# Side-chain replacements in a minibinder against phosphoglycerate mutase

The target was the 2,3-diphosphoglycerate-dependent phosphoglycerate mutase of Lentilactobacillus, an enzyme that interconverts 3- and 2-phosphoglycerate. The site, built mostly from helices and loops, combined aromatic and aliphatic side chains with several charged and polar ones.

Target sequence, possibly one domain of the protein: MKLYVARHGQTDYNRQKKFYGAADVPLNETGLADANRLAVKYQGLPLDLIAISDLKRARQTARLIIKQHSNSRLQQFEQLEELHFGAWEGLDADEIQQKYPLDWQRWLEDPFGVPPTNGENFQDFRVRVLSALEKILVGSASNDEVLVIAHLGVLRVINQFFFPETAFWQPKFVAGTYSVYEVDGNGGCVGVKYEV

Starting binder, 78 residues: LDEELKKLFPEEIEELKKNYPDLSMEQILDIIKFFIEYYKEKYGDDFDLEDLGNSDDEEYKKFKKRGIERALAYSLWF

All structures and outcomes here came from comparing computed models, and none was measured. Each trial began from the best design so far, called the working design, and was judged against it.

## Trial 1: L23W/E69A/F78Y

With L23W/E69A/F78Y, the modelled interface deteriorated. The binder's terminal Phe78 had rested against target Phe19, Tyr20 and Phe85, its backbone hydrogen-bonded to target Arg7. Tyrosine gave these up for contact with target Asn14 and Lys17 and a bond to the Lys18 backbone, perhaps because its hydroxyl needed a polar partner.

Binder Trp23 stayed on target Trp169, and Ala69 settled against target Leu108. However, the whole binder shifted and lost its salt bridges to target Lys172. The blame could not be assigned to one replacement, and none was kept.

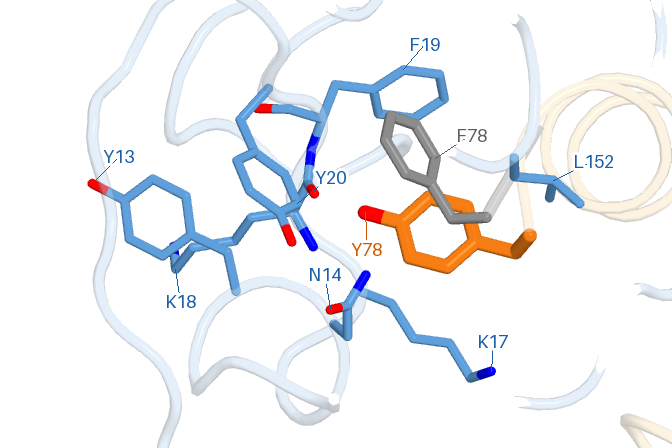
F78Y near target Asn14, Lys17, Lys18 and Phe19, with the old side chain gray, the new one orange and target residues blue. Throughout, dashed lines are the polar contacts of just the one model drawn; the text counts only contacts that most of the models share.

## Trial 2: R66Q/W77I

R66Q/W77I was predicted to weaken binding and was dropped. Binder Trp77 had occupied a largely aromatic pocket formed by target Phe85, Trp107, Pro111, Phe112, Phe122 and Phe168. Isoleucine reached only target Phe19, Phe85 and Trp107, suggesting that a small branched side chain could not stand in for the broad indole ring. Binder Gln66 also lost arginine's hydrogen bond to target Gln97.

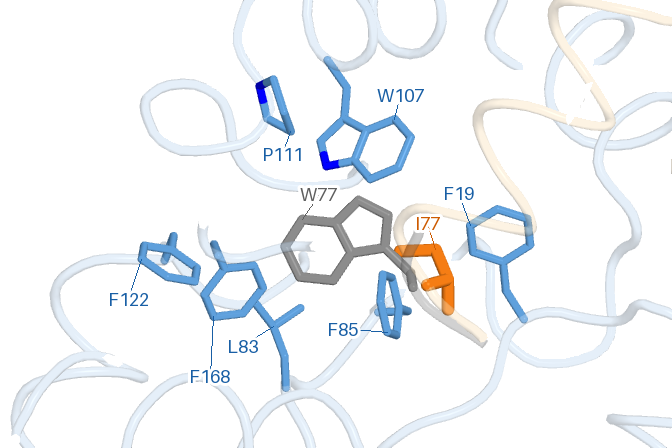
W77I among target Phe19, Phe85, Trp107, Phe122 and Phe168.

## Trial 3: R70K/F78L

R70K/F78L left predicted binding about the same. Binder Lys70 preserved arginine's contact with target Ala93 and its salt bridge to Asp94. Binder Leu78 lost target Phe85, but kept Phe19, Tyr20 and the bond to Arg7 while adding Asn14, Lys17 and Lys18. Retaining the charge at one position and a nonpolar side chain at the other apparently sufficed. With no gain, the starting sequence remained the working design.

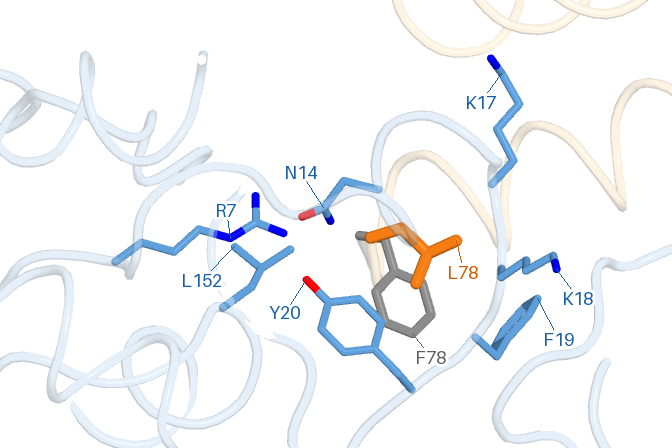
F78L beside target Arg7, Asn14, Phe19 and Tyr20.

## Trial 4: N19R/S55N/R66K

By the model, N19R/S55N/R66K made the design more likely to bind. In the binder's second helix, Asn19 had lacked a steady partner, whereas the longer arginine hydrogen-bonded to the backbone of target Leu108. Binder Tyr20 bonded to that backbone too, although it had also done so in trials that brought no gain.

Binder Asn55, in a loop, made no lasting contact, like the serine before it, and Lys66 gave up the hydrogen bond to target Gln97. Arg19 was thus a plausible but unproven source of the benefit. All three replacements were carried forward.

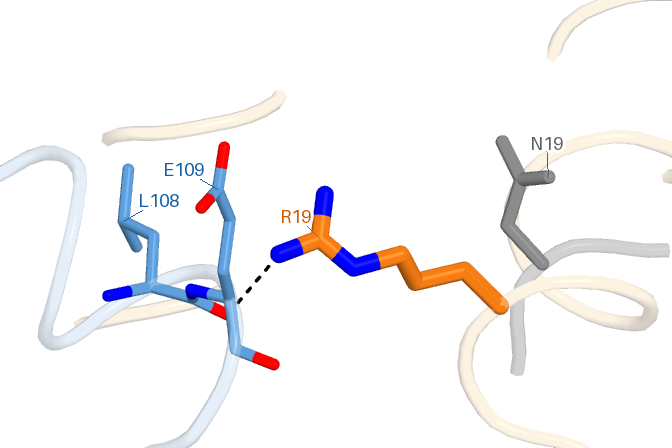
N19R next to target Leu108 and Glu109.

## Trial 5: R70I/W77I

The modelled interface deteriorated under R70I/W77I, so neither was kept. In the binder's fifth helix, Ile70 still touched target Ala93 but could not reproduce arginine's salt bridge to Asp94 or hydrogen bond to Gln97. Binder Ile77 retained target Phe85 and Trp107 while losing Leu83, Pro111 and Phe122. An underfilled pocket again seemed likely, though the lost polar bonds may have mattered as well.

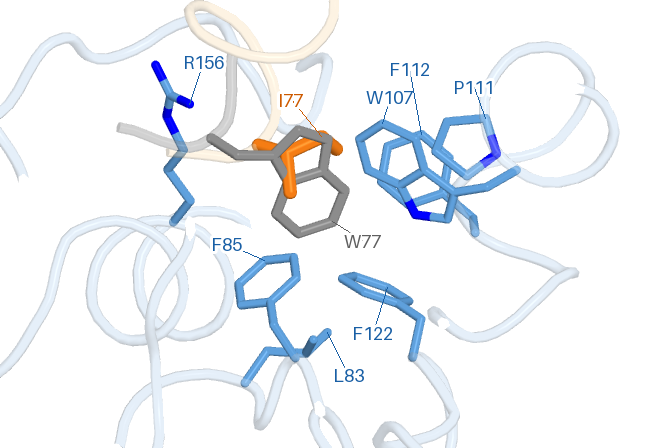
W77I with target Leu83, Phe85, Trp107, Pro111 and Phe122.

## Trial 6: D22L/E26N/L76Y

Weaker binding was predicted for D22L/E26N/L76Y, and the set was discarded. Binder Tyr76 extended beyond leucine's contact with target Trp169 to reach Trp107, Leu108 and Pro111. Meanwhile, binder Leu22 lost aspartate's contact with target Ala167 and its backbone bond to Gln170, and neutral Asn26 lost the salt bridge to target Lys172. Those losses may have outweighed the extra packing, so the trial said little about tyrosine alone.

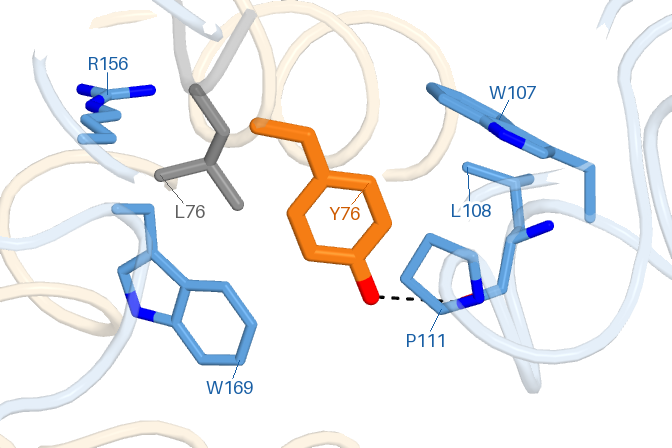
L76Y alongside target Trp107, Leu108, Pro111, Arg156 and Trp169.

## Trial 7: E26L/D30Y/W77Y

E26L/D30Y/W77Y made the design far less likely to bind, by the model. The binder could no longer be placed reliably, leaving no new contacts to interpret. Previously, Glu26 and Asp30, a turn apart on its third helix, had both paired with target Lys172. Removing these charges while shrinking binder Trp77 probably disturbed separate anchors at once. The working design stayed as it was.

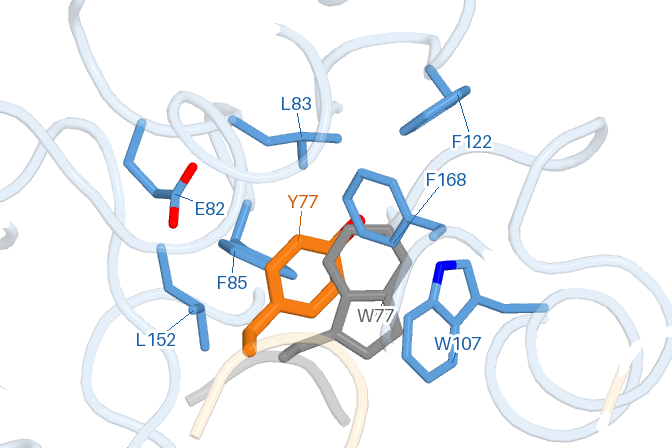
W77Y with target Glu82, Leu83, Phe85, Trp107 and Phe168.

## Trial 8: F34W/A73L

F34W/A73L was predicted to weaken binding and was not retained. Binder Trp34 lay against target Lys17, just as phenylalanine had. Binder Ala73 had nestled against target Trp104 and Trp107, whereas leucine met Trp107 and Leu108. Binder Tyr20 and Glu69 both lost their hold on that same Leu108. One reading is that leucine was too bulky where the helix ran close to the target, though Trp34 could have contributed.

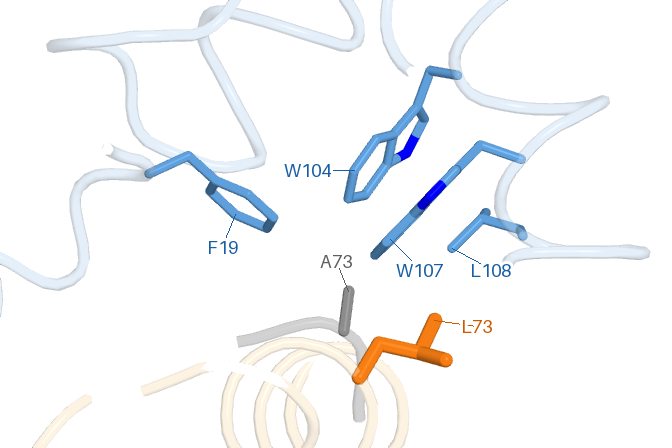
A73L near target Phe19, Trp104, Trp107 and Leu108.

## Trial 9: R70K/W77Y

After R70K/W77Y, the modelled interface deteriorated, and the pair was dropped. Binder Lys70 kept the salt bridge to target Asp94 but not the hydrogen bond to Gln97. Binder Tyr77 touched target Phe85, Trp107 and Trp169, giving up Leu83, Pro111 and Phe122. Since R70K had been tolerated in trial 3, albeit in different company, suspicion fell on the smaller, more polar ring at position 77.

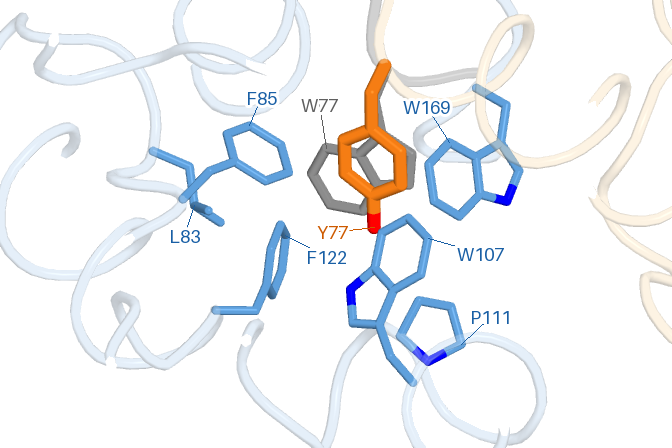
W77Y among target Phe85, Trp107, Pro111, Phe122 and Trp169.

## Trial 10: E69G/L76M

E69G/L76M was predicted to strengthen binding. Binder Met76 kept leucine's contact with target Trp169 and its backbone bond to Arg156, and added Trp107, Pro111, Phe112 and Phe168. Methionine is unbranched and flexible, which probably let it fit between these rings.

Binder Gly69 only grazed target Leu108, where glutamate had packed, but binder Tyr20 and Leu72 gained contact with target Pro111 and Trp169, respectively. The contacts pointed to Met76 without isolating it, and both replacements entered the working design.

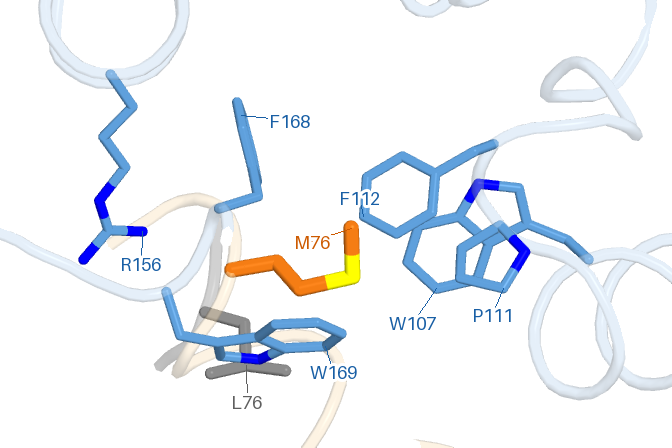
L76M amid target Trp107, Pro111, Phe112, Phe168 and Trp169.

## Trial 11: A73N/F78W

The modelled interface deteriorated sharply with A73N/F78W, which was rejected. No dependable placement emerged, so only the old contacts offered clues. Asparagine put a larger, polar group where binder Ala73 had faced target Trp104 and Trp107. Tryptophan added bulk where binder Phe78 had fitted against target Asn14, Lys17, Lys18 and Phe19. Either could have crowded the site.

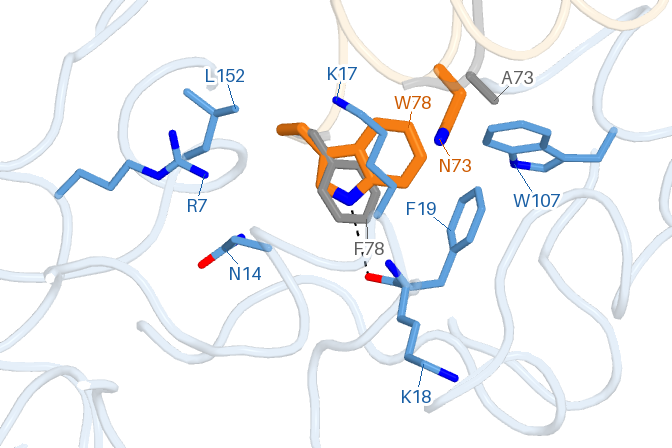
F78W and A73N with target Arg7, Asn14, Lys17, Phe19 and Trp107.

## Trial 12: S24E/D30G/A73P

S24E/D30G/A73P was predicted to weaken binding greatly, and the working design stood. Again the binder's position was uncertain. Its Ser24 had only brushed target Gln170, but Asp30 had formed a salt bridge with target Lys172, and Ala73 had met the target's tryptophans. Both of the latter positions were helical. Glycine tends to loosen helices and proline interrupts their backbone hydrogen bonds, so the binder's own fold may have suffered.

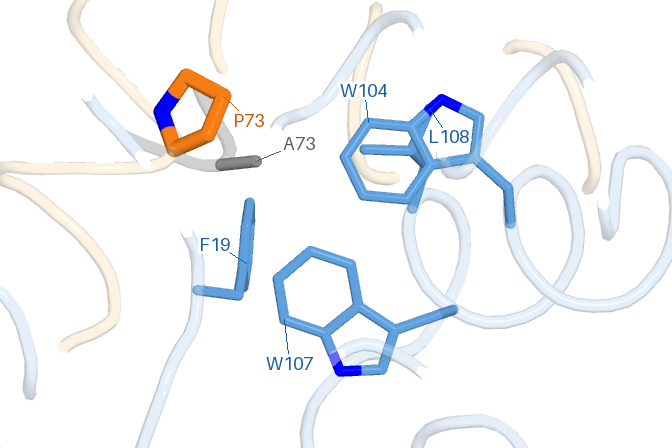
A73P with target Phe19, Trp104, Trp107 and Leu108.

## Trial 13: F34E/N54D

With F34E/N54D, the modelled interface improved, and both were kept. On the binder's third helix, Phe34 had simply leaned on target Lys17, whereas glutamate formed a salt bridge with it. An opposite charge seemed to suit this lysine better than phenylalanine or the tryptophan tried earlier. Binder Lys66 also gained a salt bridge to target Asp94. Binder position 54 had no stable target contact before or after, although an indirect effect remained possible.

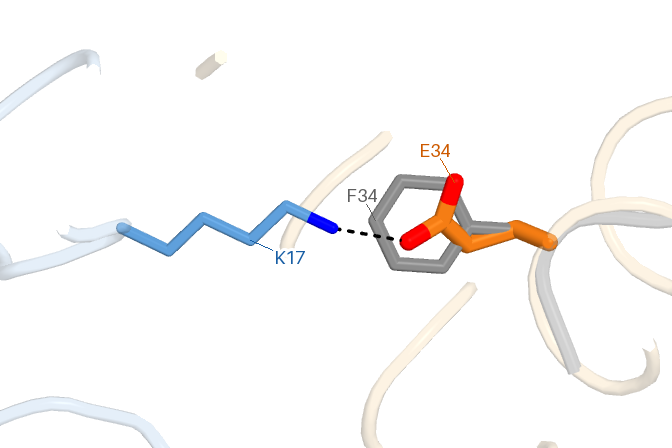
F34E beside target Lys17.

## Trial 14: K66M/A73G

By the model, K66M/A73G left the design less likely to bind, and it was set aside. Binder Met66 stayed against target Gln97 but had no charge to pair with Asp94. Binder Gly73 lost target Trp104 and scarcely reached Trp107, from which binder Met76 also withdrew. Alanine's methyl group probably supplied useful packing and helix stability, though its loss could not be separated from that of the salt bridge.

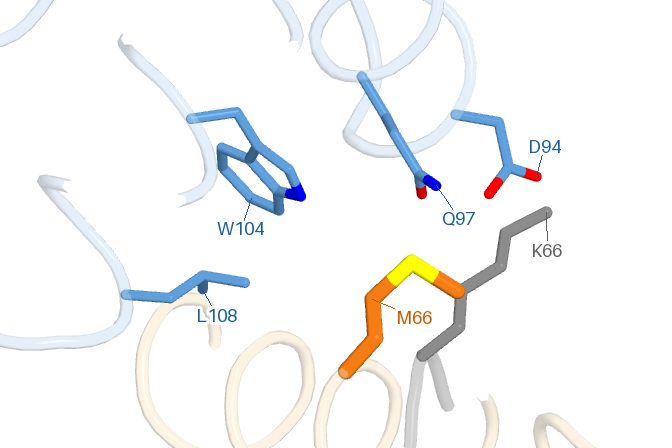
K66M near target Asp94, Gln97, Trp104 and Leu108.

## Trial 15: Q27N/K66H/G69Q

Stronger binding was predicted for Q27N/K66H/G69Q, and all three were adopted. Where glycine had offered almost nothing, binder Gln69 hydrogen-bonded to target Gln105 and lay against Leu108, a natural fit for an amide on a short carbon chain.

Binder His66 exchanged lysine's salt bridge to target Asp94 for a hydrogen bond while staying on Gln97, and binder Lys42 took up a salt bridge to that aspartate. Binder position 27 moved from target Gln170 to Trp169. Any of these changes could have contributed.

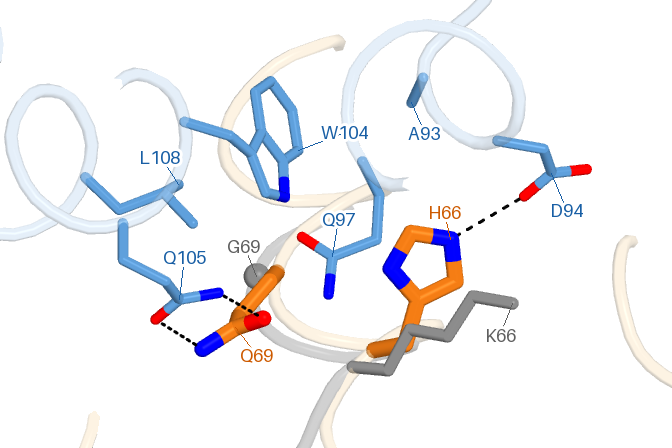
K66H and G69Q with target Asp94, Gln97, Gln105 and Leu108.

## The final design

The best design overall came from trial 15 and carried N19R/Q27N/F34E/N54D/S55N/R66H/E69Q/L76M relative to the start. It was predicted to be far more likely to bind than the starting design, and its interface was modelled with confidence.

Final sequence: LDEELKKLFPEEIEELKKRYPDLSMENILDIIKEFIEYYKEKYGDDFDLEDLGDNDDEEYKKFKKHGIQRALAYSMWF

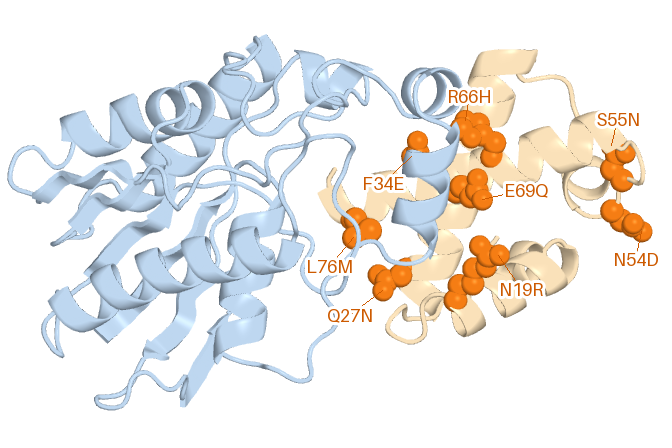
The final complex, with the target pale blue, the binder pale orange and side chains that differ from the start as orange spheres.

## What this target wants from a binder

The predictions favored a hydrophobic core at the binder's C-terminal end. Trp77 filled the pocket around target Phe85, Trp107 and Phe122, flexible Met76 reached target Pro111, Phe112 and Phe168, and small Ala73 fitted against target Trp104 and Trp107. Binder Tyr74, never varied, covered target Lys17, Phe19 and Ala93. Position 78 appeared to accept phenylalanine or leucine, each preserving the backbone bond to target Arg7.

Around that core, the models favored complementary polar groups: acids at binder positions 26 and 30 for target Lys172, an acid at 34 for target Lys17, and positive charges or hydrogen-bond donors at 38, 42 and 66 for target Asp94. Glutamine at 69 suited target Gln105 and Leu108, while binder Tyr20, Leu23 and Leu72 gathered around target Trp169.

Because replacements always came in groups, the warnings are inferences. The predictions disfavored designs that shrank binder Trp77, put tyrosine or tryptophan at 78, removed the acids facing target Lys172, or exchanged binder Ala73 for something bulkier, more polar or less suited to a helix.